Q: The target is methylated-DNA--[protein]-cysteine S-methyltransferase from Schleiferilactobacillus harbinensis: MLTEYLTTAVHSPWGEFTVITAPQGLVFVGSPGRVGLNEWQQFAPQWRTVAAAPMPSDQAVALQMAFTAYFTGAQHTVQWPLAPFSTGTPQQQQVWQALAAVPYGTTISYTALAARCGLAHAVRAVASAVGKNPLLIVLPCHRIVRQDGSVGQYRAGTAMKQQLITFEHDQLTV

The starting design is an 81-residue minibinder: SHKWRKGEKIYKVTVTITALGNSYTVTLNLTKDDIEELIEEIKKRLKELKKEEDIARVIHDIMRVMIKLRLRGKRRAKEEQ

Here is the predicted structure of the unmutated complex.
Amino acid sequence: MLTEYLTTAVHSPWGEFTVITAPQGLVFVGSPGRVGLNEWQQFAPQWRTVAAAPMPSDQAVALQMAFTAYFTGAQHTVQWPLAPFSTGTPQQQQVWQALAAVPYGTTISYTALAARCGLAHAVRAVASAVGKNPLLIVLPCHRIVRQDGSVGQYRAGTAMKQQLITFEHDQLTV
Amino acid sequence: SHKWRKGEKIYKVTVTITALGNSYTVTLNLTKDDIEELIEEIKKRLKELKKEEDIARVIHDIMRVMIKLRLRGKRRAKEEQ
């Protein structure tokens, strides 16, 4: 019997992402490199003791193709389904759903995202939820910046966040 | 880095990669030199294929080469305008 979760490394310009899937789709996209190797098991209490089996090679190739199409600008999304959120508070999940609606090649402020969520009074809580995004790249937390235009924090580091912002912008001005 | 000359023959090459019913298709407009470069890069990446786990990395690298060549063709077409 296969486990419920599968794991693979996805290659990128920033190194390898650890990606976790369930039968319904993507569950976790970690930070690239060594930092991300055990990240998902420590990301939420529910996952601390959960095992993931190695993804079969043909499925890993298909997933890699979806990510590479995004990394090269051939597609504006990673064309793979998302599993329903199995972690996070209802408020965090509300923020993560709002992230999905931020258009490619654009940025909005944390304050603007908070307003979209009906949480204009709780911008700090919204920023915290953005930082706890379980799905880097796929849920575009890199598109959320400070009001003054500075990039803010990013789980995979501010340099990568800026590079993603610039990359998406440049694809639209070609 | 382009060795293209105006009037040089352009070949339309379509590449499709399919895994588990997911397909990636790209159309390239390549000179003879671009085709030779693509073939040499594929040969290079295939020599790096030692284990089944290397296949995803090799496919990733090949897709990147194809997109580089697509962009080169787009720049070539824009320069003629």

Where do they meet?

A: Mainly along a target helix bearing Val61, Gln64, Met65, Thr68, Ala69 and Thr72, with His11 on a nearby strand. The binder covers this patch with its second helix and first two strands. Every structure and binding outcome here is computed, and none has experimental support.

Q: What does phenylalanine in place of the binder's His60 do?

A: It is predicted to impair binding. His60, on the second helix, lies against target His11 and hydrogen-bonds to Gln64 and Thr68. Phenylalanine cannot form those bonds, which may be why the mutant has no reliable placement. The starting design remains the incumbent, the best so far.

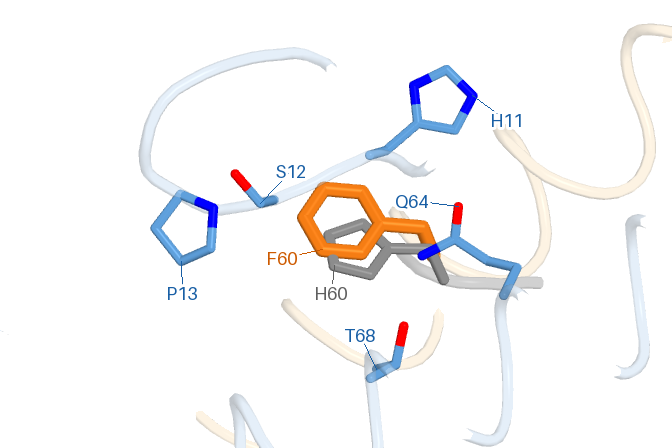
Phenylalanine (orange) in place of His60 (gray), with target His11, Gln64 and Thr68 (blue). Here and below, any dashes link polar atoms that lie close in one sampled model; the text goes by what most predictions agree on, which may be fewer bonds.

Q: And leucine in place of Ala56?

A: The predicted effect is strongly negative. This helix alanine nestles against target Val61 and Gln64, and with leucine the docking becomes uncertain. Its branched shape may fit that spot poorly.

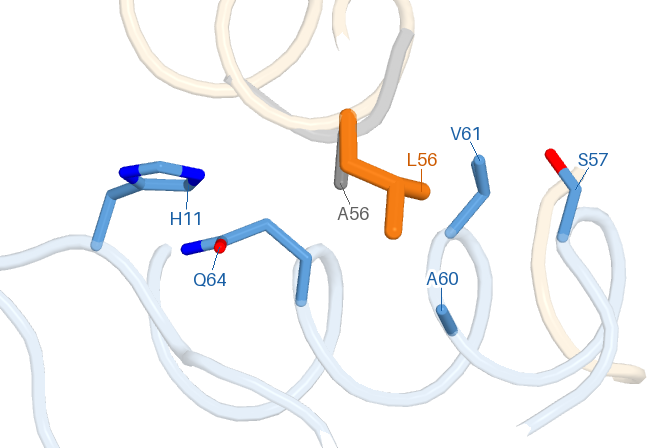
Leucine in place of Ala56, overlaid on the incumbent's pose, near target Val61 and Gln64.

Q: What about lysine in place of Ala19, leucine in place of Ala56 and valine in place of Arg57?

A: This mutant is far less likely to bind, by the model. Ala19, on the first strand, touches target Val61 and Ala62, and the helix's Arg57 touches target His11; no dependable arrangement replaces these contacts. The leucine is damaging alone, so the others' share is unknown.

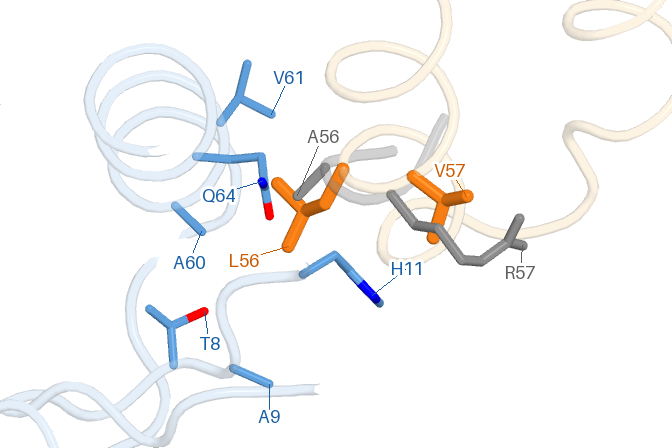
Leucine in place of Ala56 and valine in place of Arg57, near target His11, Val61 and Gln64.

Q: Asparagine in place of Ile17?

A: That is predicted to weaken binding greatly. Ile17 reaches from the first strand to target Met65, and the mutant cannot be placed with confidence. A polar amide probably suits this greasy neighborhood badly.

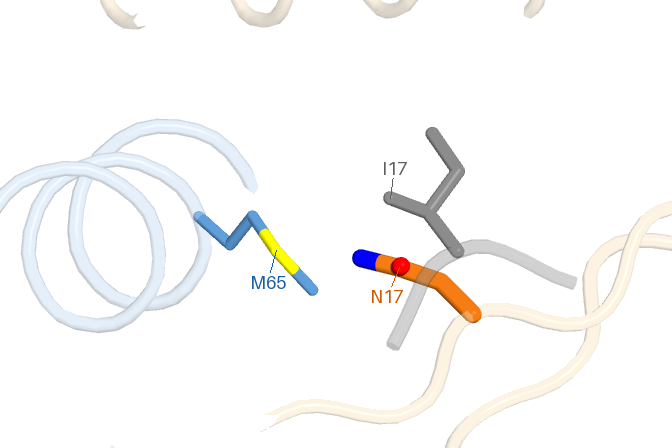
Asparagine in place of Ile17, overlaid on the incumbent's pose, beside target Met65.

Q: How does glutamate in place of Met63 fare?

A: It is computed to be highly unfavorable. Met63 extends from the helix across target Met65, Thr68 and Ala69. With glutamate no clear binding mode emerges, plausibly because burying a charge there is costly.

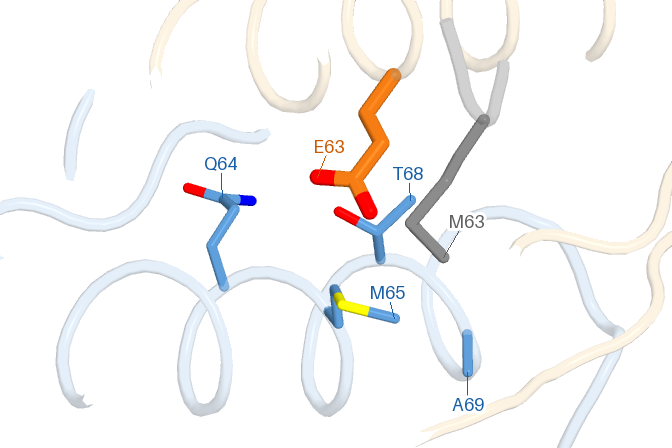
Glutamate in place of Met63, with target Met65, Thr68 and Ala69.

Q: Valine in place of Ile67?

A: The predicted effect is about neutral, so the incumbent stays. The shorter side chain still reaches from the helix to target Thr72, although binder Tyr24 loses touch with target Ala74.

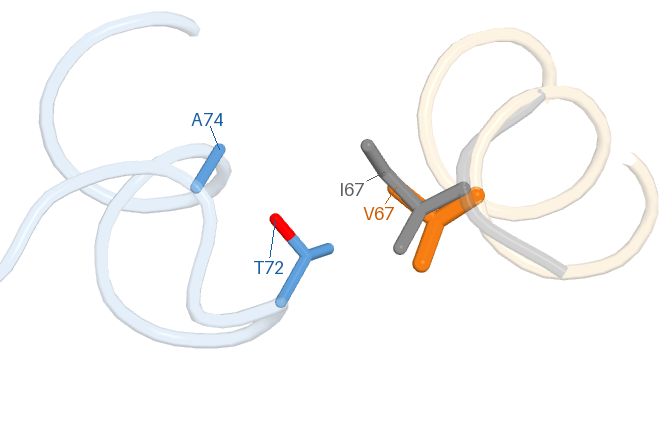
Valine in place of Ile67, near target Thr72 and Ala74.

Q: What happens with tyrosine in place of Arg57?

A: Binding is predicted to weaken. Arginine rests against target His11, whereas the mutant's position is unresolved. A stiff ring may be a poor substitute for that flexible, charged chain.

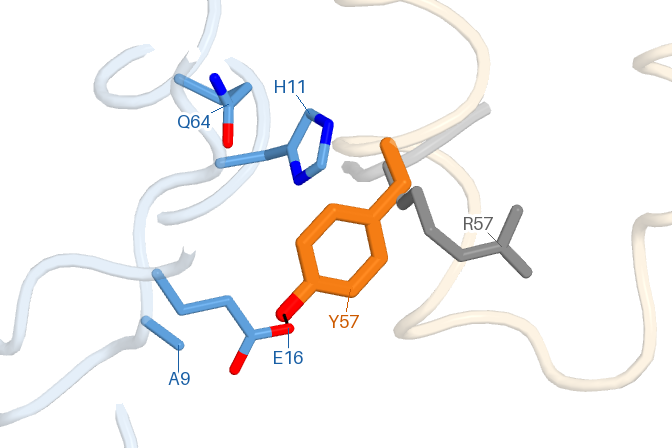
Tyrosine in place of Arg57, with target His11, Glu16 and Gln64.

Q: And alanine in place of Met63?

A: It is predicted to improve binding, and this mutant becomes the incumbent. Alanine gives up methionine's packing and only grazes target Thr68 and Thr72. The binder shifts: its Ala19 leaves target Val61 and Ala62 for Met65, its Asn22 also meets Met65, and its Leu20 trades target Gln59 for Val61. The gain may come from this reseating.

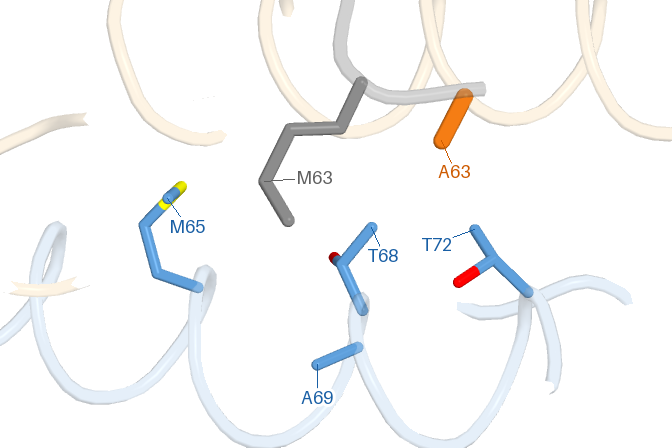
Alanine in place of Met63, with target Met65, Thr68, Ala69 and Thr72.

Q: Methionine in place of the binder's Arg64?

A: The model makes binding much less likely. This helix arginine has no stable target partner, and methionine merely brushes target Pro13. Elsewhere, binder Leu20, Asn22 and Val26 lose target Val61, Met65 and Thr72, respectively. The harm seems indirect, and the local contacts do not explain it.

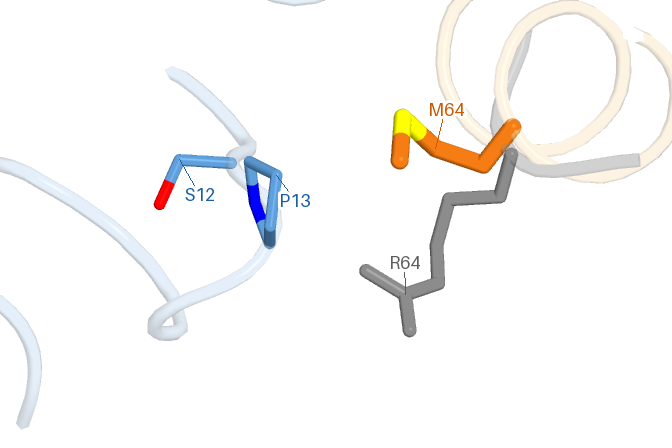
Methionine in place of Arg64, near target Ser12 and Pro13.

Q: What of leucine in place of Tyr24, alanine in place of Glu52 and arginine in place of Ile55?

A: Together they are predicted to impair binding severely. On the second strand, leucine keeps tyrosine's contacts with target Met65, Thr68 and Ala69 but misses Thr72 and Ala74. On the helix, alanine nearly lets go of target Ser57, while arginine exchanges packing against target Val61 for a salt bridge to Asp58. Binder Lys78 also pairs with target Asp170. The bridges apparently cannot repay the lost packing, though no single edit can be blamed.

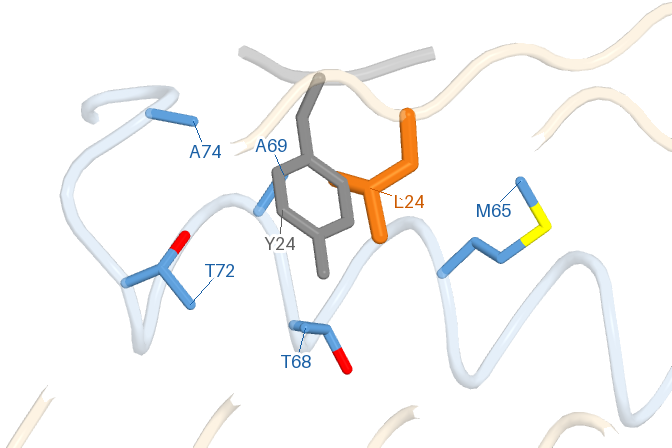
Leucine in place of Tyr24, with target Met65, Thr68, Ala69, Thr72 and Ala74.

Q: Proline in place of Ala56?

A: This edit is computed to be favorable and is carried forward. In the incumbent, alanine touches only target Gln64; proline reaches Val61 too. Binder His60 gains a hydrogen bond to the backbone of target Ser12, although some strand contacts with target Met65 and Thr72 disappear. Proline often disrupts helices, but near this helix's start its compact ring may fit well.

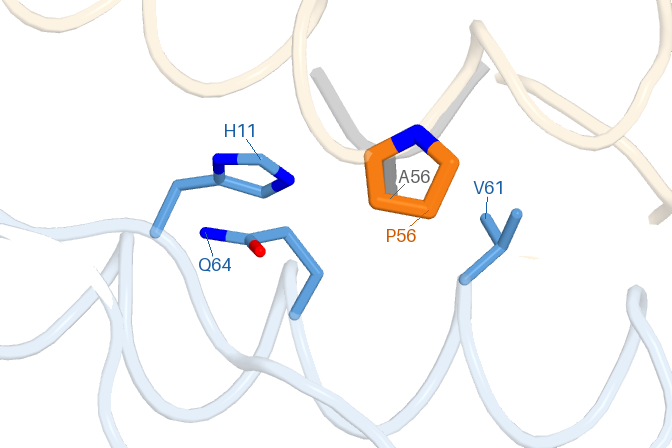
Proline in place of Ala56, with target His11, Val61 and Gln64.

Q: How about valine in place of Asn22, arginine in place of Val26 and phenylalanine in place of His60?

A: The predicted effect is large and negative. On the second strand, valine loses asparagine's hydrogen bond to the backbone of target Asp58, keeping Ala62 and adding Met65. Arginine replaces packing against target Thr72 with a bond to its backbone and contact with Ala74. Phenylalanine still lies against target His11, Ser12 and Pro13 but lacks the Ser12 bond. The lost bonds may matter, though the edits are not separated here.

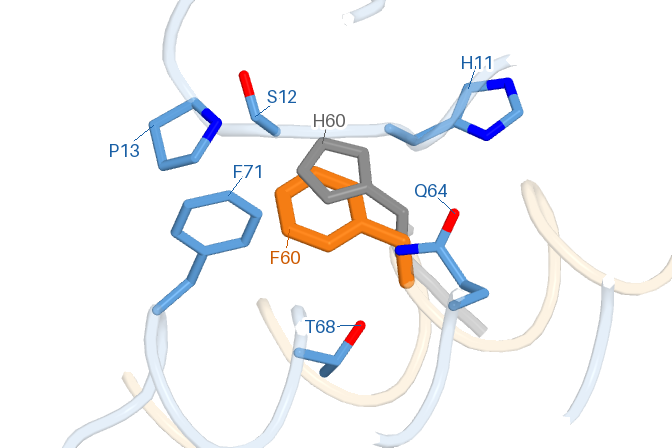
Phenylalanine in place of His60, near target His11, Ser12 and Pro13.

Q: And glutamate in place of Val26, methionine in place of Ala63 and glycine in place of Ile67?

A: They are predicted to strengthen binding greatly, giving a new incumbent. Methionine again covers target Met65, Thr68 and Ala69. Val26 and Ile67 both press on target Thr72, whereas glycine only skims it and glutamate just reaches target Ala74. Binder Glu52 gains a hydrogen bond to target Ser57, and binder His60 meets target Gln64. Less bulk near Thr72 might let methionine settle better, but the credit belongs to the set.

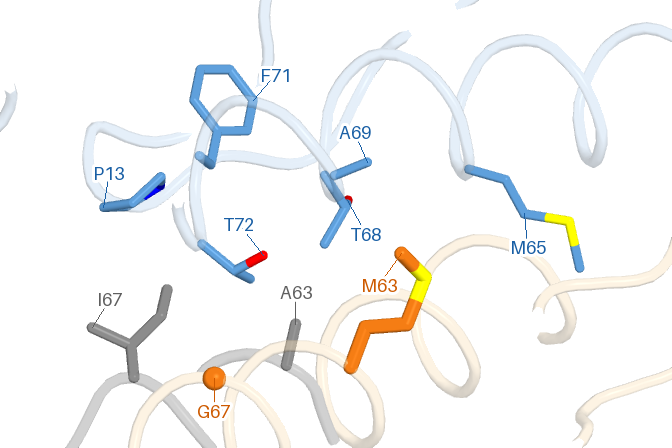
Methionine in place of Ala63 and glycine in place of Ile67, with target Met65, Thr68, Ala69 and Thr72.

Q: Arginine in place of Pro56?

A: Predicted binding is essentially unchanged, so proline stays. Arginine keeps target Val61 and Gln64, adds Ala60, and hydrogen-bonds to Thr8 and the Ala9 backbone, while binder Ile55 loses target Val61. A long, flexible chain can evidently fit, but extra contacts need not bring a gain.

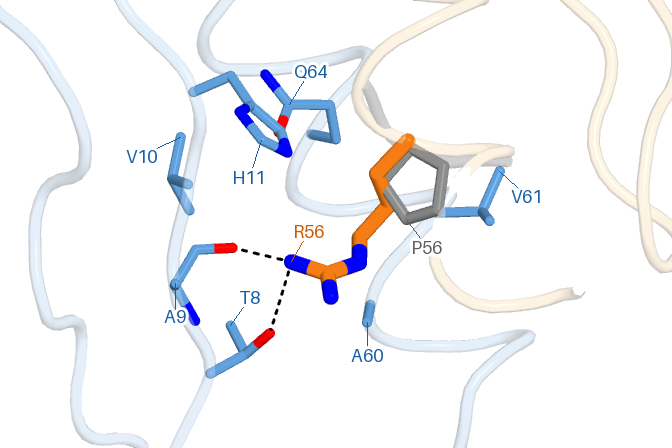
Arginine in place of Pro56, with target Thr8, Ala9, Ala60, Val61 and Gln64.

Q: What about tryptophan in place of Tyr24, histidine in place of Pro56 and phenylalanine in place of Met63?

A: That combination is computed to be very unfavorable. Tyr24 and Met63 share target Met65, and Pro56 sits against target Val61 and Gln64. The mutant finds no convincing fit; the larger rings may crowd the target helix, though which matters most is unclear.

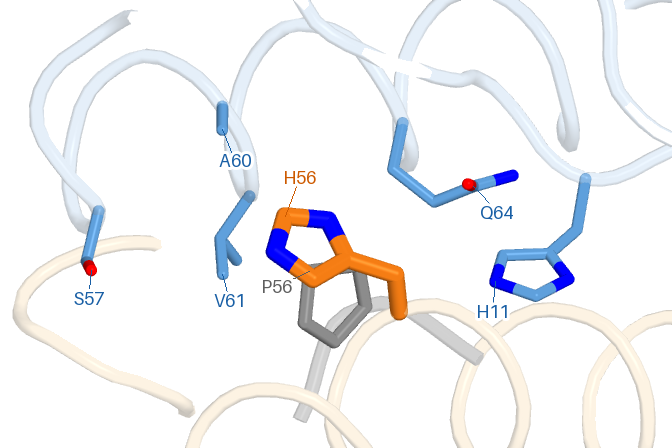
Histidine in place of Pro56, near target His11, Val61 and Gln64.

Q: Asparagine in place of Arg70?

A: By the model, binding is about as likely as before, and the incumbent stands. This helix arginine hydrogen-bonds to the side chain and backbone of target Thr72 and touches Ala74. Asparagine makes no lasting contact, so those interactions appear dispensable.

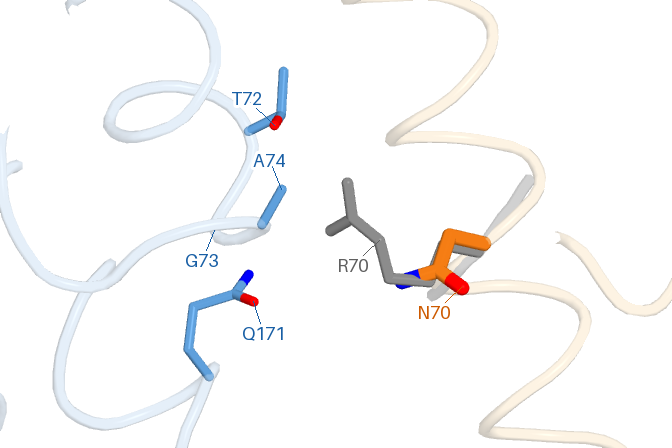
Asparagine in place of Arg70, near target Thr72 and Ala74.

Q: Which design comes out best overall?

A: The one with glutamate in place of Val26, proline in place of Ala56 and glycine in place of Ile67. Its interface is confidently modelled, and it is predicted to bind far better than the start: SHKWRKGEKIYKVTVTITALGNSYTETLNLTKDDIEELIEEIKKRLKELKKEEDIPRVIHDIMRVMGKLRLRGKRRAKEEQ

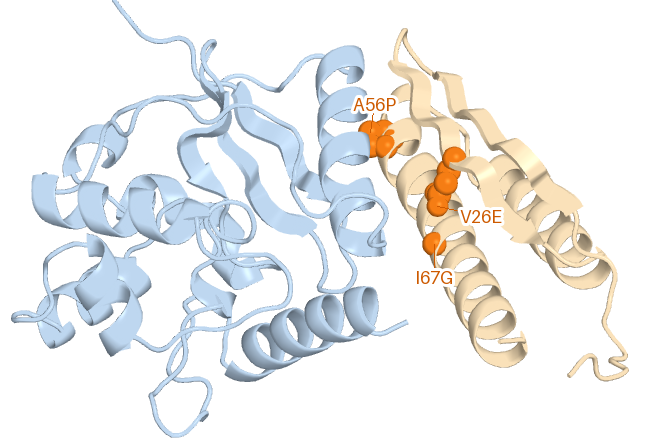
The final complex, with the target pale blue, the binder pale orange and side chains that differ from the start as orange spheres.

Q: So what does this target want from a binder?

A: The predictions favor nonpolar cover for target Val61 and Met65, supplied by binder Ile55, Pro56, Ile59, Tyr24 and Met63. Around it they favor hydrogen-bonding side chains: binder His60 to target Thr68 and, less certainly, binder Asn22 and Glu52 to target Asp58 and Ser57. Binder position 56 takes proline or arginine. Position 63 depends on context: alanine beats methionine in the starting design, yet the best design pairs methionine with Glu26 and Gly67.

They also favor keeping binder Ile17, Arg57 and Arg64, while Arg70 appears optional. They disfavor asparagine at 17, leucine at 56, tyrosine at 57, phenylalanine at 60, glutamate at 63, methionine at 64, and several larger rings introduced together against the target helix.